User: The target is the catalytic domain of a resolvase/invertase-type recombinase from Eubacteriales: MEKIKQAWIYCAIDAPEDTHGRLKEQFKRLYDYAEQGEFETIGSSSDCGSRPLMDRPGFRHFIEVAKKGRANVMLVINRNPLSYSSMQLAQIQAMAESLNVEIWSPQEGRIF

The starting binder is an antibody Fv: VH: QVQLQQPGTDLVKPGASVKLSCKASGYTFTSYSMHWVKQRPGQGLEWIGNIYPSVGKINQNEKFKNKATLTVDKSSSTAYMHLSSLTSEDSAVYYCAIKYRFAFYWGQGTTLTVSS VL: DIVMTQSQKFMSTSVGDRVSVTCKASQNVYNNVAWYQQKPGQSPKALIYSFGQRLSGVPDRFTGSGSGTDFTLTISDVQSEDLTEYFCEQSHALPLTFGGGTKLEIK

The predicted pose of the binder on its target:
């Protein structure tokens, strides 16, 4: 049975402002990746700064979208927008499992 | 290329029901949700809802919950919208559309006229 | 529901001019905005999607800008076939909502 992949593109940078167009660059790479993988891309959000992931407005919006069943995949450029901490990444994995969502990147494929 | 084929017109009487169709081709029907949009002159565009053909999941605008029922026939790659208890307010162009590459790709539209 | 407001219903312009159509969201929609062109008697045609990206086959004279709540579709070097109606759409939240439209007319 084929599973629909309802993808949300999440872009993030650690800088407090995106003065170099890095969010748009991440979006373009993820858009291209989604086309190749037949993801239905339904929306995107982004965050700037160093807040913990669960406090970021753009990421929290993805959680809301996922809870409503509108998306079941999050696309990120790599693990860095999520966290550099292995403990935080494990928490993110547990969250993804509880919401029945997958997290994918171009370089790694399915991260979680 | 994506094609969404809809009948051009339909004329119905108040109080009746109608089932509008949208035949899809040029893409994998079960990979994308099918959306329905109402357009009346002067009223703009209103999103009615969508349906995911593979699993039958529906998201629907609360405004249309008691008006429209969305279904699909996967074997014919056809989406349907059933409109009930028709009134003059239901006279409009109804589009089916898929959300592909973050934008809608629209069918031809069906002009529904409800007149006594 | 998120309200998408196009404050100008009509705009006058001339062939060769530069014109900007605006769209304001009632709340932050990030970059989840698309722009459509609709000619009389036709279905809408997508022009611009997230982050102002042009869809394939859309002329370079169409550019999109803005994020958050304020969005702009700019048409440089307006052609006669561009004198029609344009509207925005947000996909940040359900229900999906559309702007009321802006019709470009000959000056």
């Amino acid at each position: 049975m084929e599973k629909i992949k309802q993808a949300w593109i999440y872009c993030a940078i650690d800088a407090p402002e995106d003065t170099h167009g890095r969010l748009k660059e991440q979006f373009k790479r993820l858009y291209d990746y989604a086309e190749q993988g037949e993801f239905e891309t339904i929306g995107s959000s982004s965050d700037c700064g160093s807040r913990p992931l669960m406090d970021r407005p753009g990421f929290r919006h993805f959680i809301e979208v996922a809870k409503k069943g509108r998306a079941n995949v999050m696309l990120v450029i790599n693990r860095n927008p999520l966290s550099y901490s292995s403990m935080q990444l494990a928490q993110i994995q547990a969250m993804a499992e509880s919401l029945n969502v997958e997290i994918w990147s171009p370089q790694e494929g399915r991260i979680f | 290329q994506v094609q969404l084929q809809q009948p051009g017109t339909d004329l119905v009487k108040p109080g009746a029901s109608v089932k509008l169709s949208c035949k899809a081709s040029g893409y994998t029907f079960t990979s994308y949700s099918m959306h329905w949009v109402k357009q009346r002159p002067g009223q703009g565009l209103e999103w009615i809802g969508n349906i995911y053909p593979s699993v039958g999941k529906i998201n629907q605008n609360e405004k249309f919950k008691n008006k429209a029922t969305l279904t699909v026939d996967k074997s014919s790659s056809t989406a349907y919208m059933h409109l009930s208890s028709l009134t003059s307010e239901d006279s409009a162009v109804y589009y089916c559309a898929i959300k592909y590459r973050f934008a809608f790709y629209w069918g031809q539209g069906t002009t529904l006229t409800v007149s006594s | 529901d998120i309200v998408m407001t196009q404050s100008q219903k009509f705009m006058s312009t001339s062939v060769g001019d530069r014109v900007s159509v605006t769209c304001k969201a009632s709340q932050n929609v990030y970059n989840n905005v698309a722009w459509y062109q609709q000619k009389p008697g036709q279905s809408p045609k997508a022009l611009i999607y997230s982050f102002g990206q042009r869809l394939s086959g859309v002329p370079d004279r169409f550019t999109g800008s803005g994020s958050g709540t304020d969005f702009t579709l700019t048409i440089s070097d307006v052609q006669s076939e561009d004198l029609t109606e344009y509207f925005c759409e947000q996909s940040h939240a359900l229900p999906l909502t559309f702007g009321g439209g802006t019709k470009l007319e000959i000056k």

Where do they meet?

Reply: The site spans a target helix carrying Phe27, Tyr31 and Glu35, the stretch from Glu40 to Ser46, the N-terminal residues, and a patch around His61 and Arg70. All structures are computed, and each substitution's effect is inferred from a model's assessment of the interface, not measured.

Binder residues carry HC or LC, for heavy or light chain, and unlabelled residues are the target's. Numbering is sequential along each chain. Each step starts from the incumbent, the best design so far.

User: What does LC L96K do? LC Leu96, in CDR-L3, only grazes Arg70.

Reply: Predicted binding is much weaker, and the model finds no reliable pose. A plausible reason is that lysine brings a positive charge close to the positive Arg70.

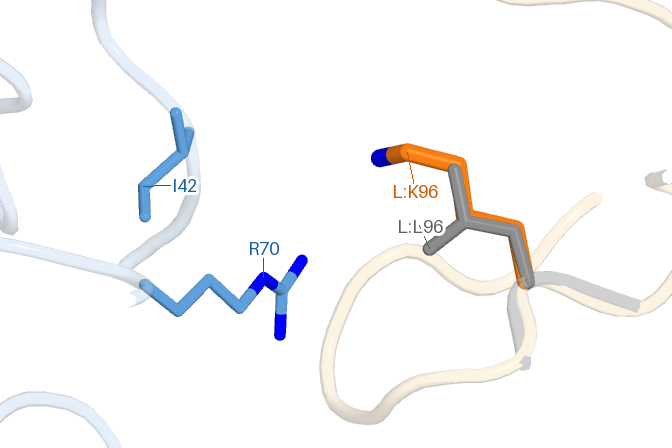
LC L96K near Ile42 and Arg70, overlaid on the earlier pose, with the old side chain gray, the new one orange and target residues blue. Throughout, dashed lines are the polar contacts of just the one model drawn; the text counts only contacts that most of the models share.

User: And HC S54A + R101N with LC Y49F + S50L? HC Ser54 brushes Glu2 and Ile4, while HC Arg101 in CDR-H3 lies against Tyr31 and forms a salt bridge with Glu35. Framework LC Tyr49 touches Phe27 and Tyr31, and LC Ser50 touches Phe27.

Reply: Predicted affinity decreases sharply, with no dependable pose. Losing the salt bridge or crowding Phe27 could contribute, but the substitutions cannot be judged separately.

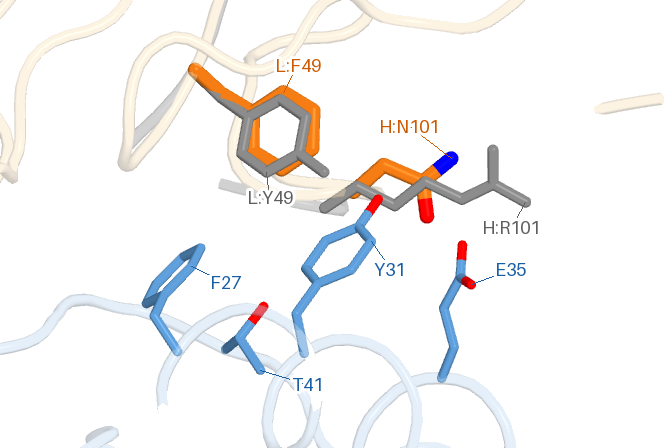
HC R101N and LC Y49F, overlaid on the earlier pose, with Phe27, Tyr31, Glu35 and Thr41.

User: What about HC R101K with LC A93V + L94V + L96T? HC Arg101 has those same contacts. In CDR-L3, LC Leu94 rests on Arg70, which LC Ala93 and LC Leu96 only skim.

Reply: This variant is less likely to bind, by the model, and its placement is uncertain. The positive charge on CDR-H3 remains, but three β-branched residues may reshape CDR-L3 beside Arg70.

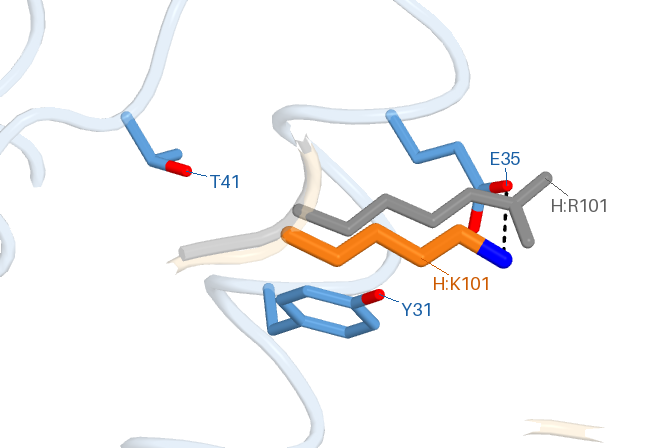
HC R101K with Tyr31, Glu35 and Thr41.

User: How does HC S31L + Y52H + S54G with LC S50R fare? HC Tyr52, in CDR-H2, contacts Ile4 and hydrogen-bonds to Gln6. HC Ser31 grazes Glu38 and Glu40, HC Ser54 grazes Glu2 and Ile4, and LC Ser50 meets Phe27.

Reply: It is predicted to impair binding severely. No trustworthy pose emerges, so the cause stays open. One candidate is a long, charged arginine where a small serine fitted against Phe27.

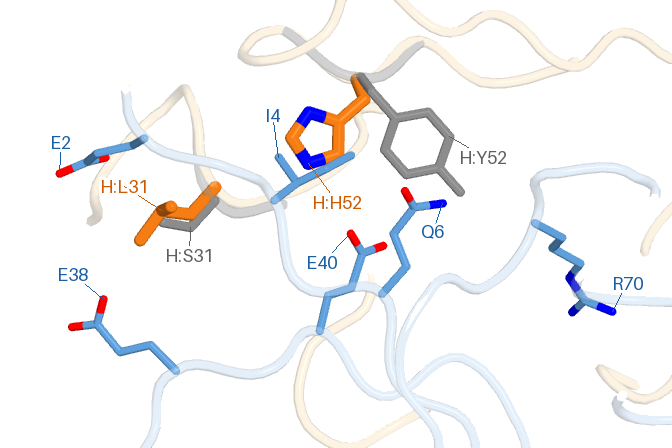
HC Y52H and HC S31L, overlaid on the earlier pose, with Gln6, Glu38, Glu40 and nearby residues.

User: What happens with HC Y32R alone? That CDR-H1 tyrosine leans on Glu40.

Reply: Predicted binding is stronger, and this becomes the incumbent. HC Arg32 forms a salt bridge with Glu35, while HC Arg101 gives up its own. A positive side chain suits this acidic patch, and may reach Glu35 more comfortably from CDR-H1.

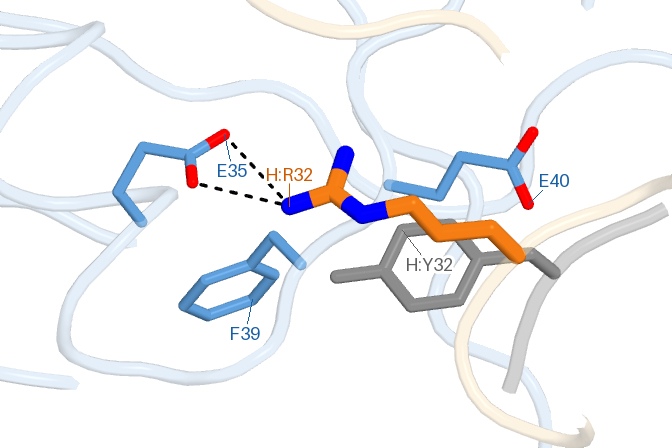
HC Y32R with Glu35, Phe39 and Glu40.

User: And HC F102L? This CDR-H3 phenylalanine sits against Ile9, Phe27, Thr41 and Gly43.

Reply: Predicted affinity increases greatly, so the substitution is carried forward. HC Leu102 nestles against Phe27, Thr41 and Ile42, though HC Tyr52 slips off Ile4. Leucine stays hydrophobic, and its smaller, branched shape probably fits between helix and strand better than a rigid ring.

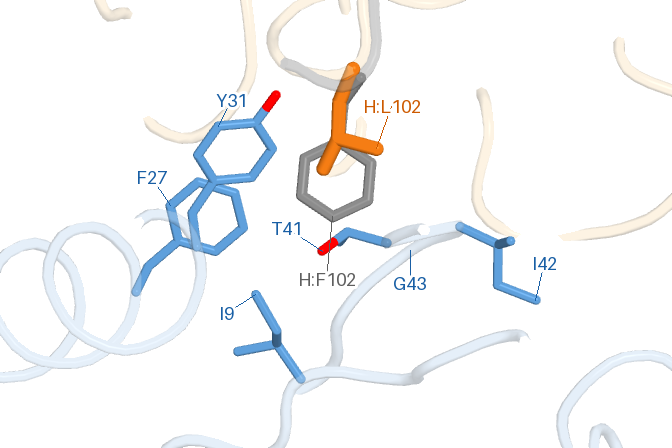
HC F102L with Ile9, Phe27, Tyr31 and Thr41 to Gly43.

User: What of HC S54T + R101Y? HC Ser54 now touches Glu2 and hydrogen-bonds to the Lys3 backbone. HC Arg101 lies on Tyr31 and bonds to it through its own backbone.

Reply: Predicted binding is about the same, so the incumbent stays. HC Thr54 touches Lys3 and Ile4, and HC Tyr101 keeps the Tyr31 contacts while adding a hydrogen bond to Asp32. Lost light-chain contacts with Lys28, Ser45 and Arg70 may offset the gains.

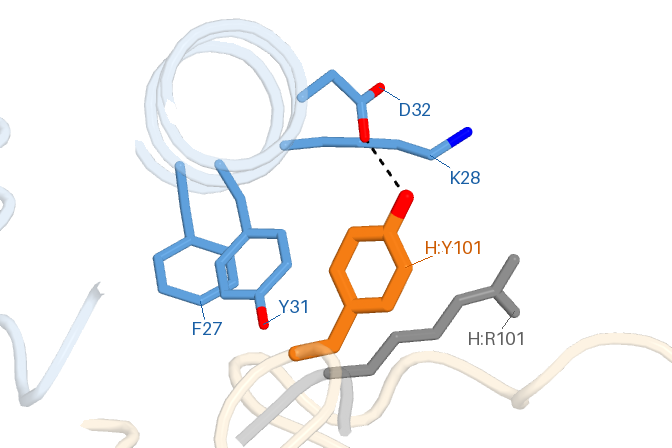
HC R101Y with Phe27, Lys28, Tyr31 and Asp32.

User: And HC S33T? This CDR-H1 serine hydrogen-bonds to Glu40 through both side chain and backbone.

Reply: Predicted affinity hardly moves, and the substitution is set aside. Threonine retains the hydroxyl, keeps both bonds and adds one to Gln6. The light chain meanwhile loses contacts with Trp8, Ser45 and Arg70, so this looks like an even trade.

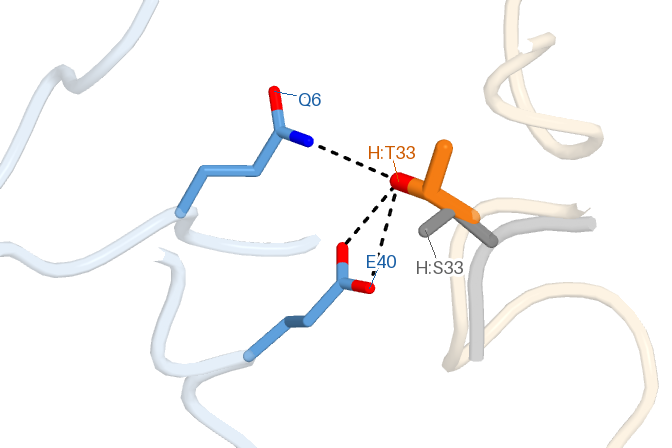
HC S33T with Gln6 and Glu40.

User: How about HC T30S + S31K with LC Y49N + F51L? HC Thr30 touches Glu2 and pairs backbones with Lys3. HC Ser31 skims the N-terminus and Glu40, and LC Tyr49 skims Phe27. LC Phe51, in CDR-L2, covers Leu23, Lys24 and Phe27.

Reply: Predicted binding is weaker, and the incumbent holds. HC Lys31 bonds to the backbone of Ala34, Glu35, Gly37 and Phe39, but HC Ser30 merely brushes Ile4, LC Asn49 has no lasting contact, and LC Leu51 reaches only Phe27. HC Leu102 also loses Thr41 and Ile42. The lost packing likely outweighs the new hydrogen bonds.

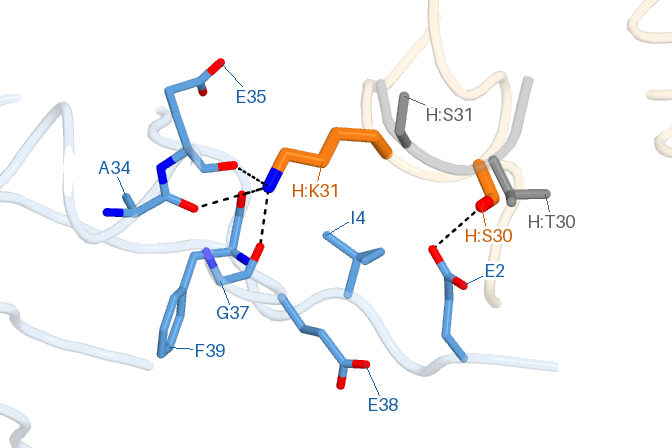
HC S31K and HC T30S with Glu2, Ile4, Ala34, Glu35 and Gly37 to Phe39.

User: What does HC K57N with LC Y49L + F51D + H92W give? HC Lys57, in CDR-H2, bonds to the Gly69 backbone. LC Tyr49 and LC Phe51 sit as before. LC His92, in CDR-L3, touches Trp8 and hydrogen-bonds to His61 and Arg70.

Reply: By the model, it is far less likely to bind, and no convincing pose remains. Aspartate seems ill suited to Leu23 and Phe27, and tryptophan may be too bulky beside His61, but neither is tested alone.

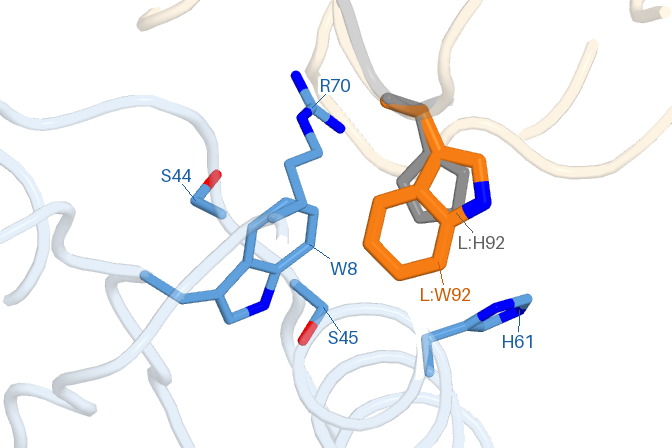
LC H92W, overlaid on the earlier pose, with Trp8, Ser44, Ser45, His61 and Arg70.

User: And HC S54K with LC L96M? HC Ser54 contacts Glu2 and the Lys3 backbone, and LC Leu96 grazes Arg70.

Reply: Predicted affinity is essentially unchanged, so neither is kept. HC Lys54 still touches Glu2 but loses the Lys3 bond, while neighbouring CDR-H2 residues gain contacts with Ile4 and Gln6. LC Met96 has no persistent contact. That an uncharged replacement is tolerated here fits the idea that charge makes LC L96K costly.

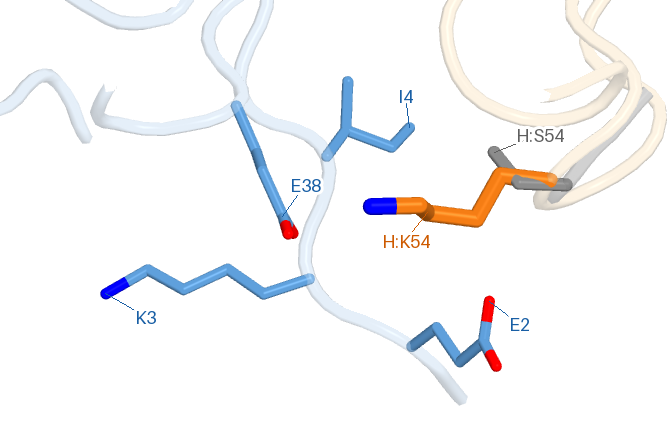
HC S54K with Glu2, Lys3, Ile4 and Glu38.

User: What about LC S91K? The backbone of this CDR-L3 serine hydrogen-bonds to Arg70.

Reply: Predicted binding is far weaker, and the serine stays. The backbone bond survives, LC His92 loses Trp8, and HC Tyr52 gains contacts, none of which explains so large a drop. Lysine's bulk, or its charge near Arg70, may be responsible.

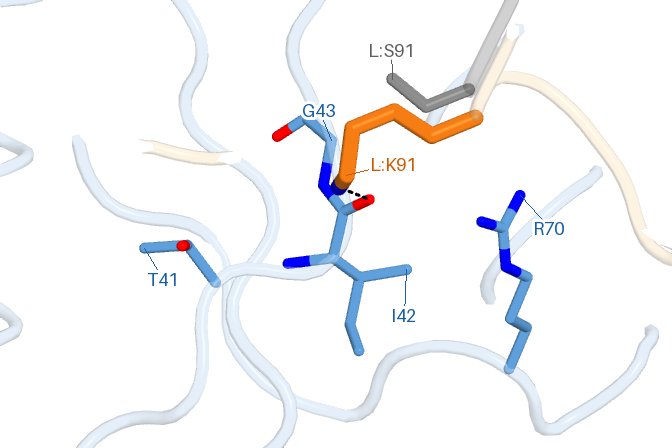
LC S91K with Thr41, Ile42, Gly43 and Arg70.

User: And HC R32Y + S54I with LC F51L + L94E? HC Arg32 pairs with Glu35, and HC Ser54 meets Glu2 and Lys3. LC Phe51 covers Leu23, Lys24 and Phe27, and LC Leu94 rests on Arg70.

Reply: Predicted affinity decreases steeply, leaving no credible pose. The set undoes the favorable HC Y32R and again removes the ring from LC Phe51, and both may matter. Any attraction between the new glutamate and Arg70 does not rescue it.

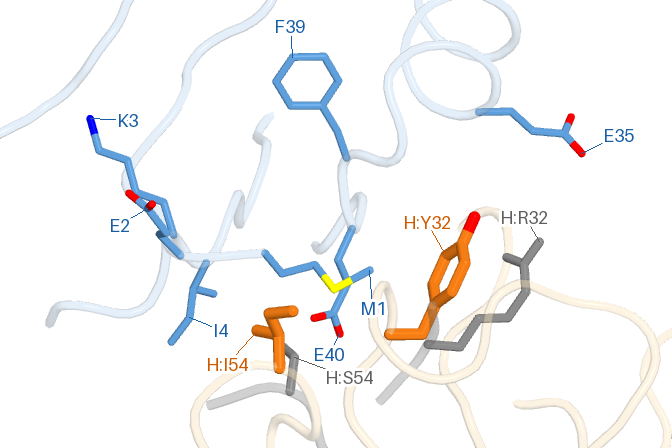
HC S54I and HC R32Y with Met1 to Ile4, Glu35, Phe39 and Glu40.

User: How does HC S33T + R101K with LC Y30F + A93D do? HC Ser33 bonds to Glu40, and HC Arg101 to Tyr31. LC Tyr30, in CDR-L1, touches Ser45 and Ser46 and bonds to the Gly58 backbone. LC Ala93 brushes Arg70.

Reply: It is predicted to improve binding, and all four enter the incumbent. HC Thr33 adds a bond to Gln6, and HC Lys101 keeps the Tyr31 contacts. LC Phe30 loses the hydrogen bond but extends onto Pro57. LC Asp93 touches His61 and forms a salt bridge with Arg70, although LC Ser91 loses its bond there. The charge pairing is an appealing explanation, but is not isolated. HC S33T alone makes no clear difference.

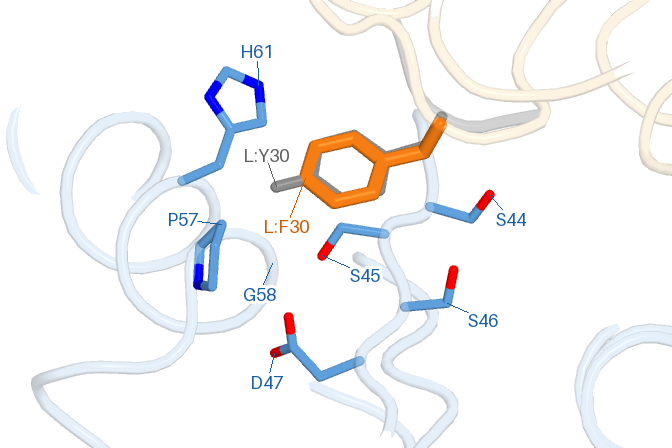
LC Y30F with Ser44 to Asp47, Pro57, Gly58 and His61.

User: And HC K99N? This CDR-H3 lysine makes no consistent contact with the target.

Reply: The model finds binding about equally likely, and the incumbent stands. Asparagine makes no steady contact either, which probably explains the tolerance. HC Lys57 gains a bond to the Arg70 backbone without evident benefit.

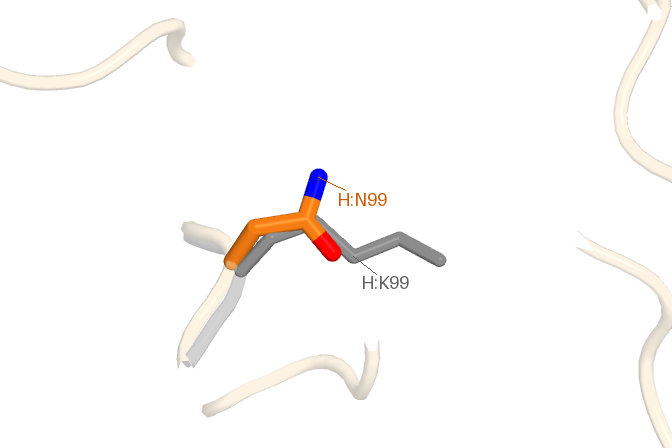
HC K99N, with no target residue close enough to be drawn.

User: What about HC S54T with LC H92N? HC Ser54 touches Glu2, and LC His92 lies against His61 and hydrogen-bonds to it.

Reply: Predicted binding is stronger, making this the incumbent. HC Thr54 stays on Glu2. LC Asn92 keeps the His61 contacts and bonds to Arg70 through its backbone. HC Thr30 pairs with the Lys3 backbone and LC Phe30 reaches His61, though some contacts with Ile4, Gln6 and Ser44 go. The compact amide may let CDR-L3 settle better, but the credit belongs to the pair.

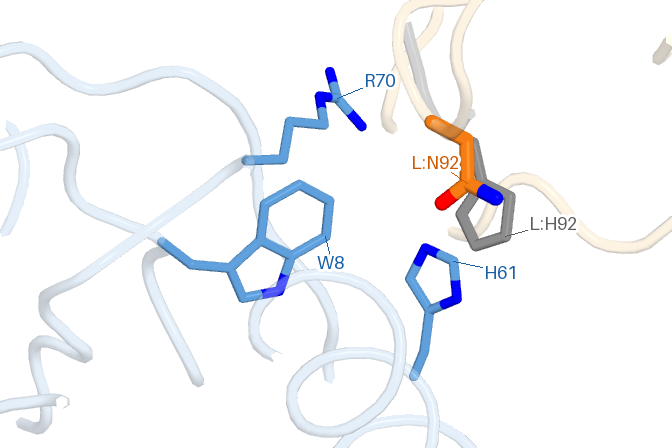
LC H92N with Trp8, His61 and Arg70.

User: And HC Y52L + K101G? HC Tyr52 rests on Gln6, while HC Lys101 lies on Tyr31 and bonds to it through its backbone.

Reply: Predicted affinity stays level, and the pair is not adopted. HC Leu52 shifts to Ile4, and HC Thr33 and HC Lys57 bond to Gln6. HC Gly101 loses the packing but keeps the backbone bond, suggesting that the side chain there is dispensable in this background.

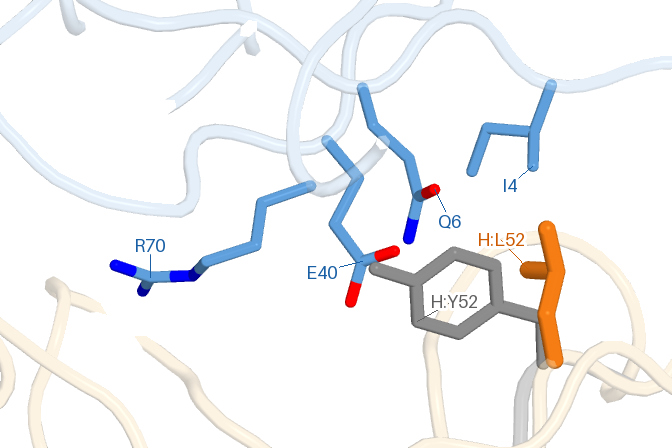
HC Y52L with Ile4, Gln6, Glu40 and Arg70.

User: What does HC T33P with LC Y49W do? HC Thr33 holds Glu40 by side chain and backbone, and LC Tyr49 skims Phe27.

Reply: There is no clear change in predicted binding, so the incumbent remains. Proline cannot donate either hydrogen bond, but HC Tyr52 picks up Glu40, and LC Trp49 spreads over Phe27 and Tyr31. These gains may balance the losses, which include the HC Arg32 salt bridge.

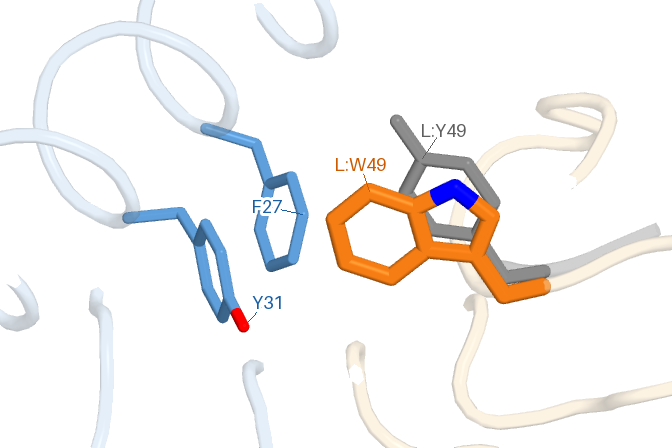
LC Y49W with Phe27 and Tyr31.

User: Which design is best overall?

Reply: It carries HC Y32R + S33T + S54T + R101K + F102L and LC Y30F + H92N + A93D: VH: QVQLQQPGTDLVKPGASVKLSCKASGYTFTSRTMHWVKQRPGQGLEWIGNIYPTVGKINQNEKFKNKATLTVDKSSSTAYMHLSSLTSEDSAVYYCAIKYKLAFYWGQGTTLTVSS VL: DIVMTQSQKFMSTSVGDRVSVTCKASQNVFNNVAWYQQKPGQSPKALIYSFGQRLSGVPDRFTGSGSGTDFTLTISDVQSEDLTEYFCEQSNDLPLTFGGGTKLEIK

Its predicted binding is much stronger than that of the starting design, and the model is confident of the interface.

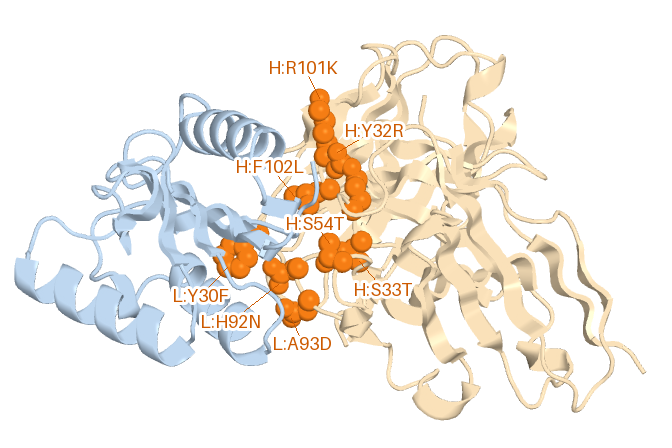
The whole final complex, with the target pale blue, the binder pale orange and side chains that differ from the start as orange spheres.

User: So what does this target want from a binder?

Reply: The predictions most clearly favor leucine at HC 102, against Phe27 and Thr41 to Gly43, and arginine at HC 32, facing Glu35. Each helps as a single substitution.

With less certainty, they favor aromatic rings at LC 51, over Leu23, Lys24 and Phe27, and at LC 30, by Pro57 and Gly58. Glu40 needs a hydrogen-bond partner, here threonine at HC 33. Near His61 and Arg70, the favored CDR-L3 has serine at LC 91, asparagine at LC 92, aspartate at LC 93 and leucine at LC 94, though the aspartate's salt bridge is not among the final design's main contacts. HC 54, 99 and 101 appear more permissive.

The predictions argue against lysine at LC 91 or LC 96, near Arg70. Replacing LC Ser50 or LC Phe51 also looks risky, although that evidence comes only from combined substitutions.